A binder for this site on a GIY-YIG nuclease from Alphaproteobacteria has to handle mixed chemistry. Tryptophan and leucine side chains offer nonpolar surface, but they lie among acids, amides and backbone groups that need hydrogen-bond partners once buried. Every structure and outcome here came from prediction, with no binding measured.

Target sequence: MSGGWVYIMTNRPDGTLYIGVTADLARRAFQHREPVGEGFTKRYGLRMLIWAEWHDSILLAIQREKTINHWRRSWKVALIVKNNPTWANLYGSLNI

Starting nanobody: DVQLVESGGGLVQPGGSLRLSCAASGRSFRHRTMGWFRQAPGKAREFVVAINFNGTTHDAVSLEGRFTISRDNAKNTVYLQINSLRPEDTAVYYCASQGPVIGPPEFTVDTFPYWGQGTLVTVSS

Here is the predicted structure of the unmutated complex.
Amino acid sequence: MSGGWVYIMTNRPDGTLYIGVTADLARRAFQHREPVGEGFTKRYGLRMLIWAEWHDSILLAIQREKTINHWRRSWKVALIVKNNPTWANLYGSLNI
Amino acid sequence: DVQLVESGGGLVQPGGSLRLSCAASGRSFRHRTMGWFRQAPGKAREFVVAINFNGTTHDAVSLEGRFTISRDNAKNTVYLQINSLRPEDTAVYYCASQGPVIGPPEFTVDTFPYWGQGTLVTVSS
Repeated sequence: MSGGWVYIMTNRPDGTLYIGVTADLARRAFQHREPVGEGFTKRYGLRMLIWAEWHDSILLAIQREKTINHWRRSWKVALIVKNNPTWANLYGSLNI
Repeated sequence: DVQLVESGGGLVQPGGSLRLSCAASGRSFRHRTMGWFRQAPGKAREFVVAINFNGTTHDAVSLEGRFTISRDNAKNTVYLQINSLRPEDTAVYYCASQGPVIGPPEFTVDTFPYWGQGTLVTVSS
């Protein structure tokens, strides 16, 4: 069935973390970069996409997101650094 | 959980062109970074080119843009177009896939857990 991305945004390396779920990663990451609207990520400048994981089921993505959200910060950071040790903004990897 | 099968290798003359194909089976093809690596006799496997799920490509600078990757998500297939072939391009070419986690554009053998069996390209001298 339709799948989804679990993703993590931040404002800077080792900064404030936001974990979300979306079916369209490029659109959602773009929305986080726009300065309009209200919301936690826009209020705190969470414009860097630093981690994303595809799941073949949106329900599994939601479960994963809830699990990660309840982790200690050190576990969230370890997850990020495993695949992105430099905290590079991955939004450029999404552009076509 | 992904199986990869390369095809299209063979003997070609210097200056010629060749197109390799990689048939992928399994789920999530369209959401994975796919890549091509090669291994010449007596050398380590080396990165050639990669394409992410959105079509962004990355190539090894030393190959001077002679290698172009593309993907057809409807056919679960990745292609490698090789132009201006040289004898030093003789190698086994491998299709490879990353897992479901997106990473920065650092493409090494260690960042691709899934591999095909390879297809031999021989460029006559």

Numbering is sequential along each chain, with no antibody scheme applied, and every change is in the binder. At the start, its CDR1 lay against target W5, W54 and D56, and its CDR2 against W5 and S93 to N95. CDR3 paired with the target strand from W51 to W54 and reached N83, N84 and L90. Each variant was built on and compared with the parent, the best design so far.

## Variant 1

N52Y+P100Y was strongly disfavored by the calculation. In the parent, N52 hydrogen-bonded to the backbone of target S93, and the P100 backbone to that of target W54. The variant could not be placed reliably, so crowding by either tyrosine is only a guess.

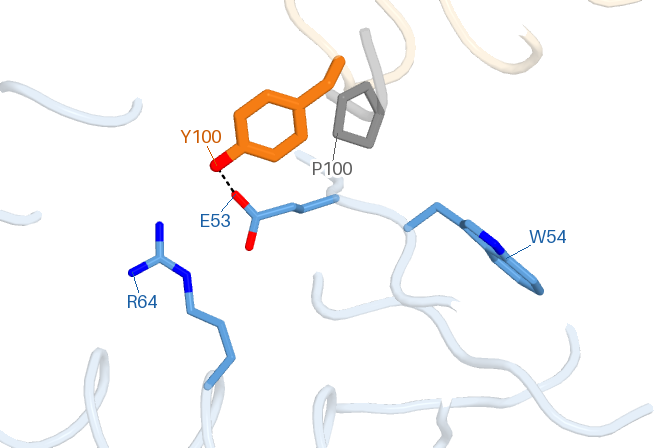
P100Y near target E53, W54 and R64, with the old side chain gray, the new one orange and target residues blue. The close-ups each come from a single predicted structure, whose polar contacts are dashed; a bond that most other predictions lack is treated as absent in the text.

## Variant 2

F53I+N54F left predicted affinity about level, and the parent stayed. I53 kept target W5 but lost L94. F54 exchanged a hydrogen bond to the target L94 backbone for nonpolar contact with A26, while still touching L94. Binder R27 also left target D56. Gains and losses may have cancelled.

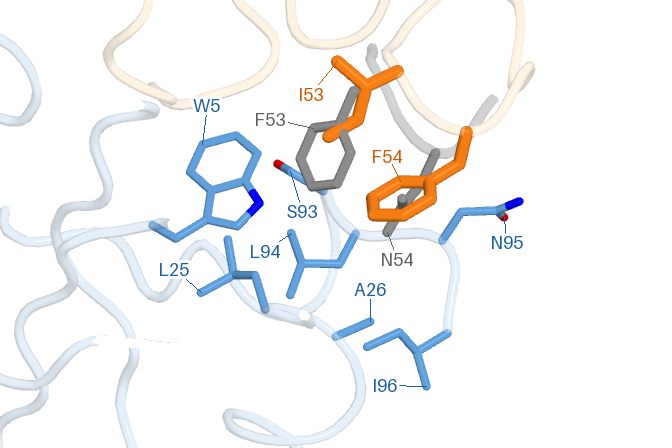
F53I and N54F beside target W5, A26 and L94.

## Variant 3

F53W+V101I was a far poorer predicted binder. F53 had rested on target W5 and L94, and V101 on W51, E53 and N83. Both changes added bulk at existing contacts, but no dependable pose emerged to show whether either clashed.

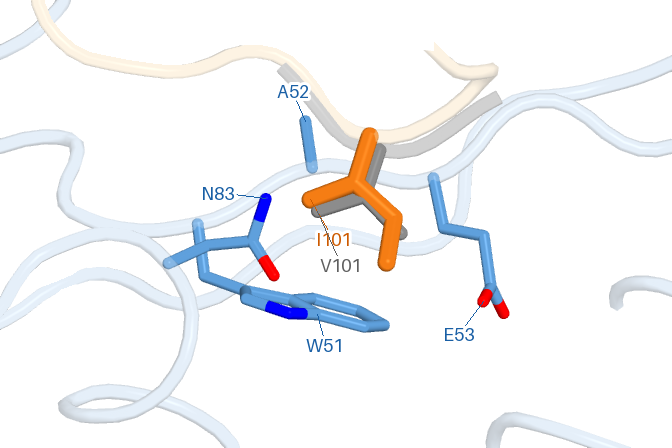
V101I among target W51, E53 and N83.

## Variant 4

With N52L+G55D the modelled interface improved, and this became the parent. Position 52 gave up its hydrogen bond to target S93, and neither new side chain held a steady contact. Elsewhere, binder F53 gained target L25 and binder I102 gained L90. The benefit may have been indirect, through loops settling closer to these leucines, and cannot be assigned to either change.

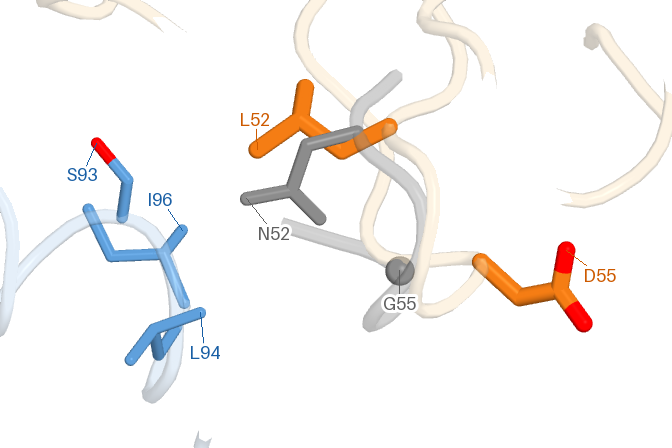
N52L and G55D near target S93, L94 and I96.

## Variant 5

L52N+I102V was inferior by the score. N52 recovered its hydrogen bond to target S93, and binder T56 gained target N95. V102 kept its backbone pairing with target A52 and its contacts with W5 and L90, but no longer reached L94. The lost methyl group may have mattered, though the reversion at 52 could also be responsible.

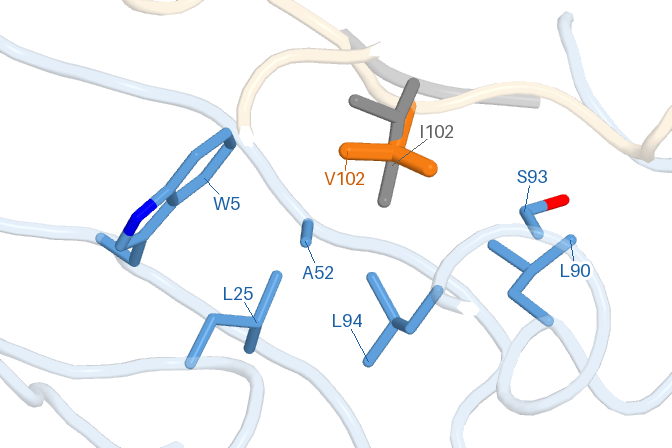
I102V among target W5, A52, L90 and L94.

## Variant 6

Predicted affinity was lower for F53L+N54F. L53 retained target W5 but lost L25. F54 lay on target A26 and L94, where asparagine had only grazed the surface, and the binder G103 backbone bonded to target S93. These gains apparently did not make up for replacing the broad ring at 53.

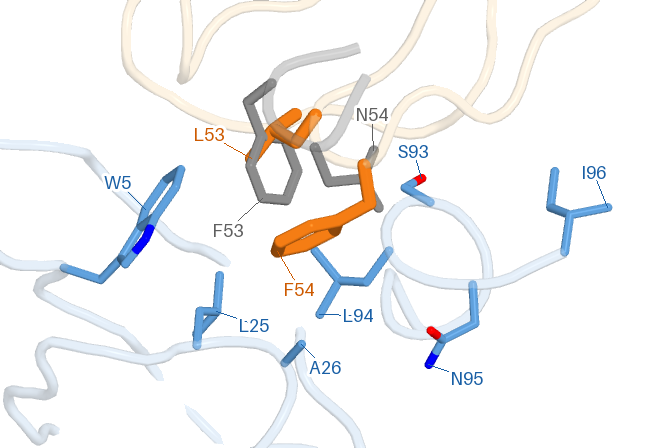
F53L and N54F facing target W5, L25, A26 and L94.

## Variant 7

The modelled interface deteriorated sharply with G103F+P104L. F103 lay against target N83, which glycine had only brushed, while L104 abandoned the proline's contacts with N84, A88 and L90 for S93. Glycine permits unusual backbone angles and proline restricts them, so replacing both may have reshaped the loop.

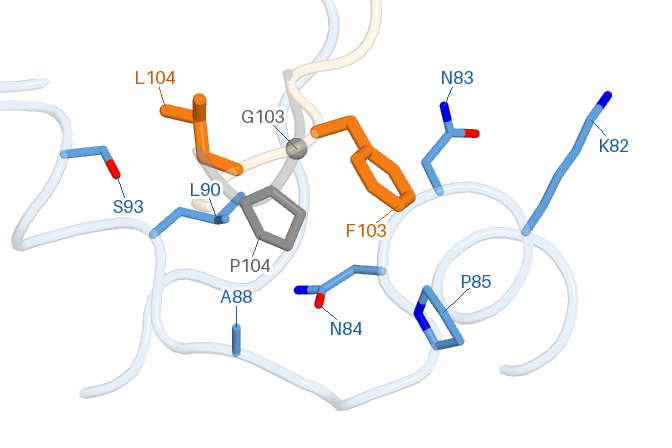
G103F and P104L near target N83, N84, L90 and S93.

## Variant 8

V101I+I102V scored as far inferior. The extra carbon at 101 found nothing beyond target W51, E53 and N83. V102 kept W5 and A52 but lost L90 and L94, and binder F53 lost target L25. Although the loop's composition was unchanged, moving a methyl group seems to have loosened contact with the target's leucines.

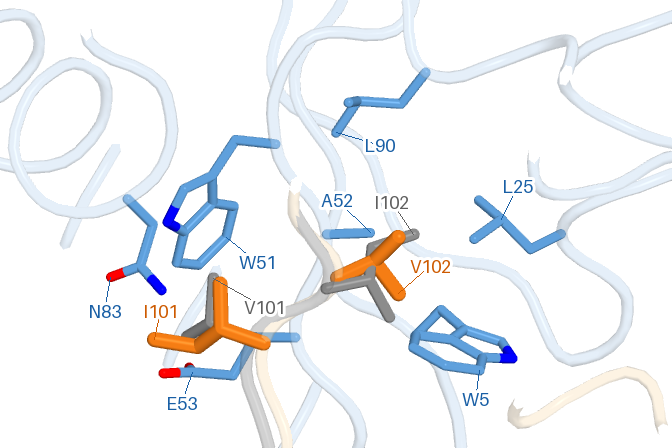
V101I and I102V against target W5, W51, A52 and L90.

## Variant 9

I102E+P105V was heavily disfavored by the calculation, and its binding mode was unresolved. I102 had sat among target W5, A52, L90 and L94, whereas P105 only skimmed S93. Burying a carboxylate in such nonpolar surroundings should be costly, although losing the proline may have contributed.

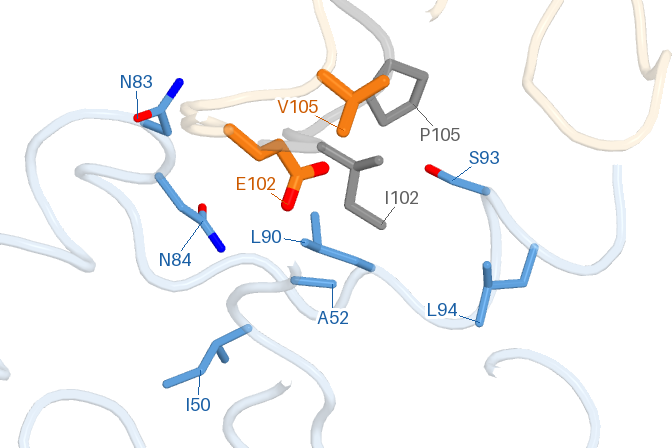
I102E and P105V laid onto the parent's pose, near target A52, L90, S93 and L94.

## Variant 10

For N54W+P100M, predicted affinity was much lower. Binder N54 had lightly touched target L94 to I96, and P100 had paired with the target W54 backbone. With no trustworthy pose, the bulky indole and the flexible methionine both remain suspects.

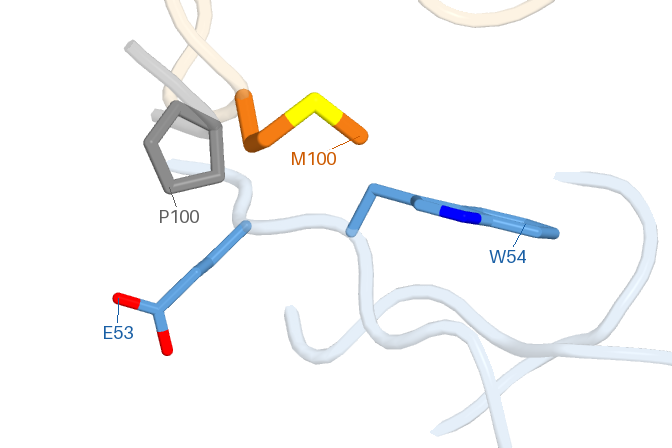
P100M beside target E53 and W54.

## Variant 11

V101P+P104S made a much poorer predicted binder, with no settled placement. V101 had covered target W51, E53 and N83, and P104 had met N84, A88 and L90. Proline at 101 could have distorted the segment that pairs with the target strand, while serine offered less nonpolar surface at 104.

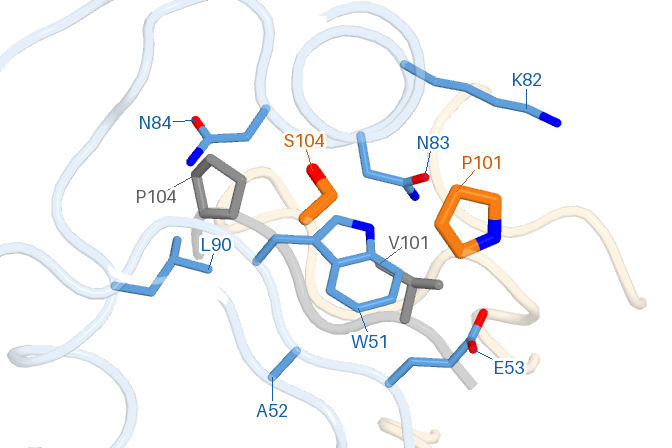
V101P and P104S laid onto the parent's pose, near target W51, E53, N84 and L90.

## Variant 12

The calculation disfavored N54F+P104V. F54 made firmer contact with target S93 and L94. V104 kept N84 and added a backbone hydrogen bond with target N83, but lost A88 and L90. The new contacts may have been worth less than the proline's shape and nonpolar fit.

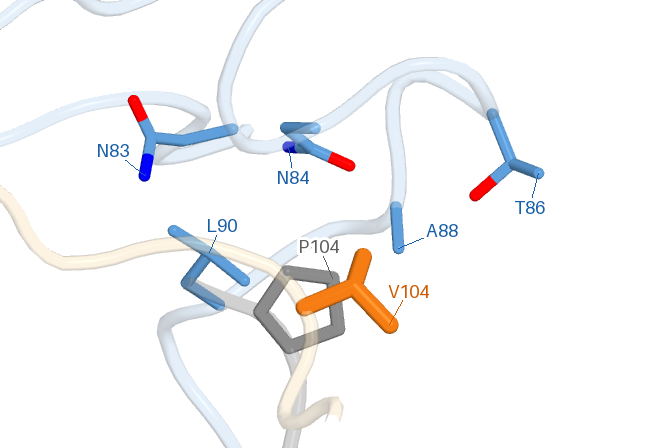
P104V near target N83, N84, A88 and L90.

## Variant 13

R27K+P100H was far inferior by the score. K27, like the arginine, only grazed target D56. H100 preserved the backbone hydrogen bond with target W54 and added contact with E53. The contacts do not explain so large a drop.

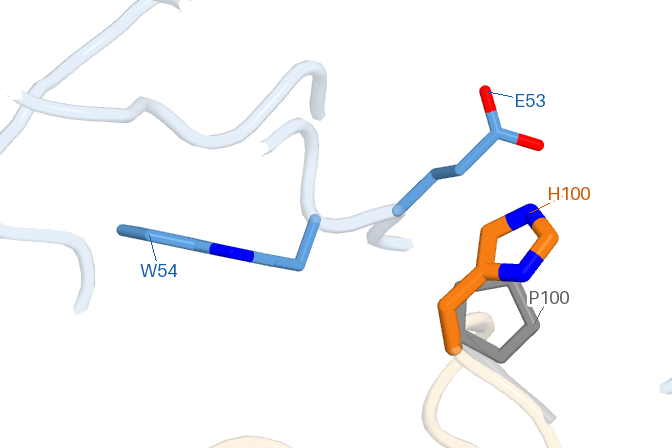
P100H next to target E53 and W54.

## Variant 14

With V101T+G103F the modelled interface deteriorated. T101 kept target W51 and N83 and hydrogen-bonded to E53, F103 leaned on N83, and binder N54 bonded to the target S93 backbone. Little was visibly lost, so the cost may lie in burying a hydroxyl or giving up glycine's freedom.

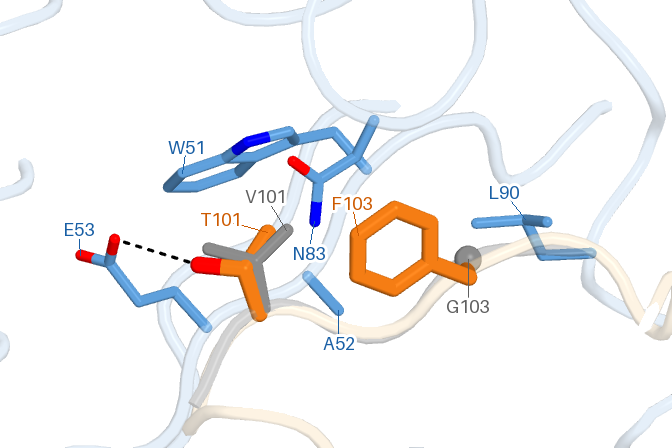
V101T and G103F near target W51, E53 and N83.

## Variant 15

L52V+P100L was a better predicted binder and replaced the parent. L100 kept the backbone hydrogen bond with target W54 and now also lay against that residue, a suitable pairing of an aliphatic side chain with a tryptophan. V52 only brushed target S93 and L94. Binder T56 gained contact with target L94 and N95, including a hydrogen bond to the L94 backbone, while binder P104 eased away from N84 and L90. Either change, or both, could account for the gain.

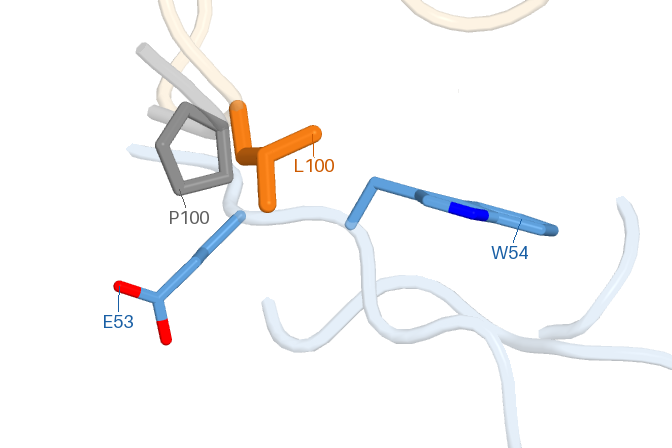
P100L alongside target E53 and W54.

## Variant 16

Predicted affinity was far lower with L100F+I102F, and no credible pose was found. L100 had lain on target W54 and I102 on W5, A52 and L90, both pairing with the target strand. Rigid rings may not fit where the backbones must approach so closely.

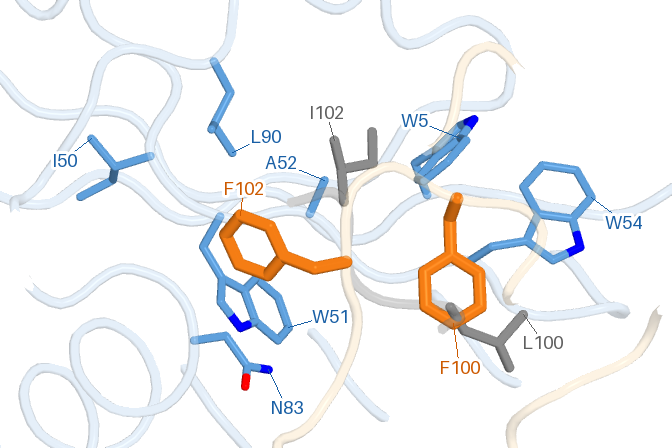
L100F and I102F near target W5, A52, W54 and L90.

## Variant 17

F53V+G103Y proved a poorer predicted binder. V53 scarcely reached target W5 and lost L25 and L94, and binder T56 came off target L94 and N95. Y103 touched and hydrogen-bonded to target N83 in place of glycine's backbone bond to S93, and binder P104 regained N84 and L90. The weakened CDR2 contacts probably outweighed these additions.

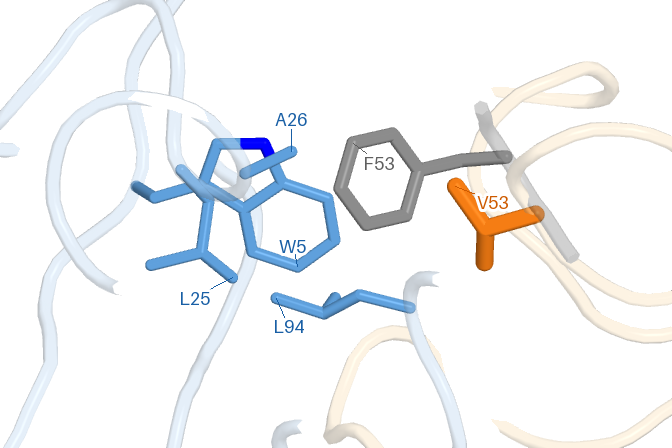
F53V facing target W5, L25 and L94.

## Variant 18

H58Y+P104L was strongly disfavored by the calculation. H58 had rested on target S93 and hydrogen-bonded to its backbone, while P104 only lightly touched the surface around N84 and L90. Tyrosine may have been too long for that bond, or the proline needed for loop shape, but the pose was too uncertain to tell.

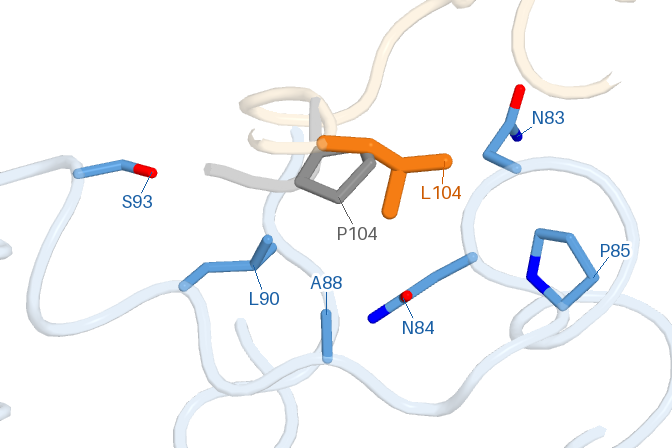
P104L near target N83, N84, L90 and S93.

## What the predictions favor

The best design was variant 15, which carried N52V, G55D and P100L relative to the start. It was a far better predicted binder than the starting nanobody, although its modelled interface was only moderately confident.

Final nanobody: DVQLVESGGGLVQPGGSLRLSCAASGRSFRHRTMGWFRQAPGKAREFVVAIVFNDTTHDAVSLEGRFTISRDNAKNTVYLQINSLRPEDTAVYYCASQGLVIGPPEFTVDTFPYWGQGTLVTVSS

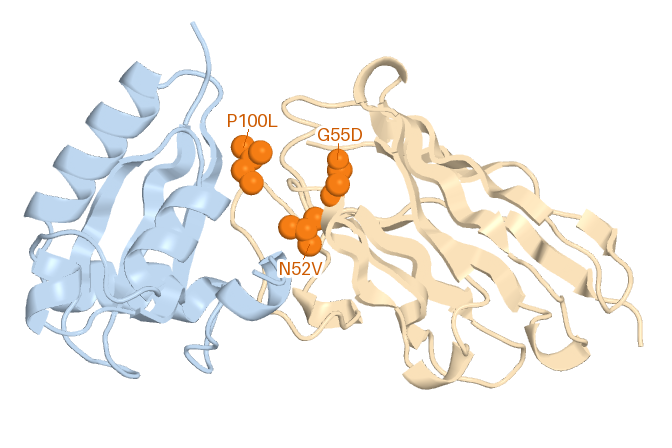
The final complex, with the target pale blue, the binder pale orange and side chains that differ from the start as orange spheres.

Because changes always came in pairs, preferences at single positions are inferences. The predictions favor a CDR3 whose backbone pairs with target A52 and W54 and carries medium-sized aliphatic side chains: L100 on target W54, V101 over W51, E53 and N83, and I102 against W5, A52 and L90. Nonpolar character alone was not enough, since variants with methionine at 100, isoleucine at 101 or valine at 102 all fell behind. G103, P104 and P105 are best retained, probably in part for loop shape.

In CDR2, the calculations favor F53 spanning target W5, L25 and L94, with polar N54, T56 and H58 bonding to the backbone of target S93 and L94. Position 52 did well with leucine or valine despite little direct contact, and D55 had no demonstrated role of its own. In CDR1, the final model had R27 in a salt bridge and S28 in a hydrogen bond with target D56, and H31 against W5 and W54.

The predictions argue against aromatic rings at binder positions 100, 102 and 103, charge at 102, and shrinking F53 at the expense of target L25. Added contacts often accompanied poorer predicted binding, so a new one is worth pursuing only if the existing fit survives.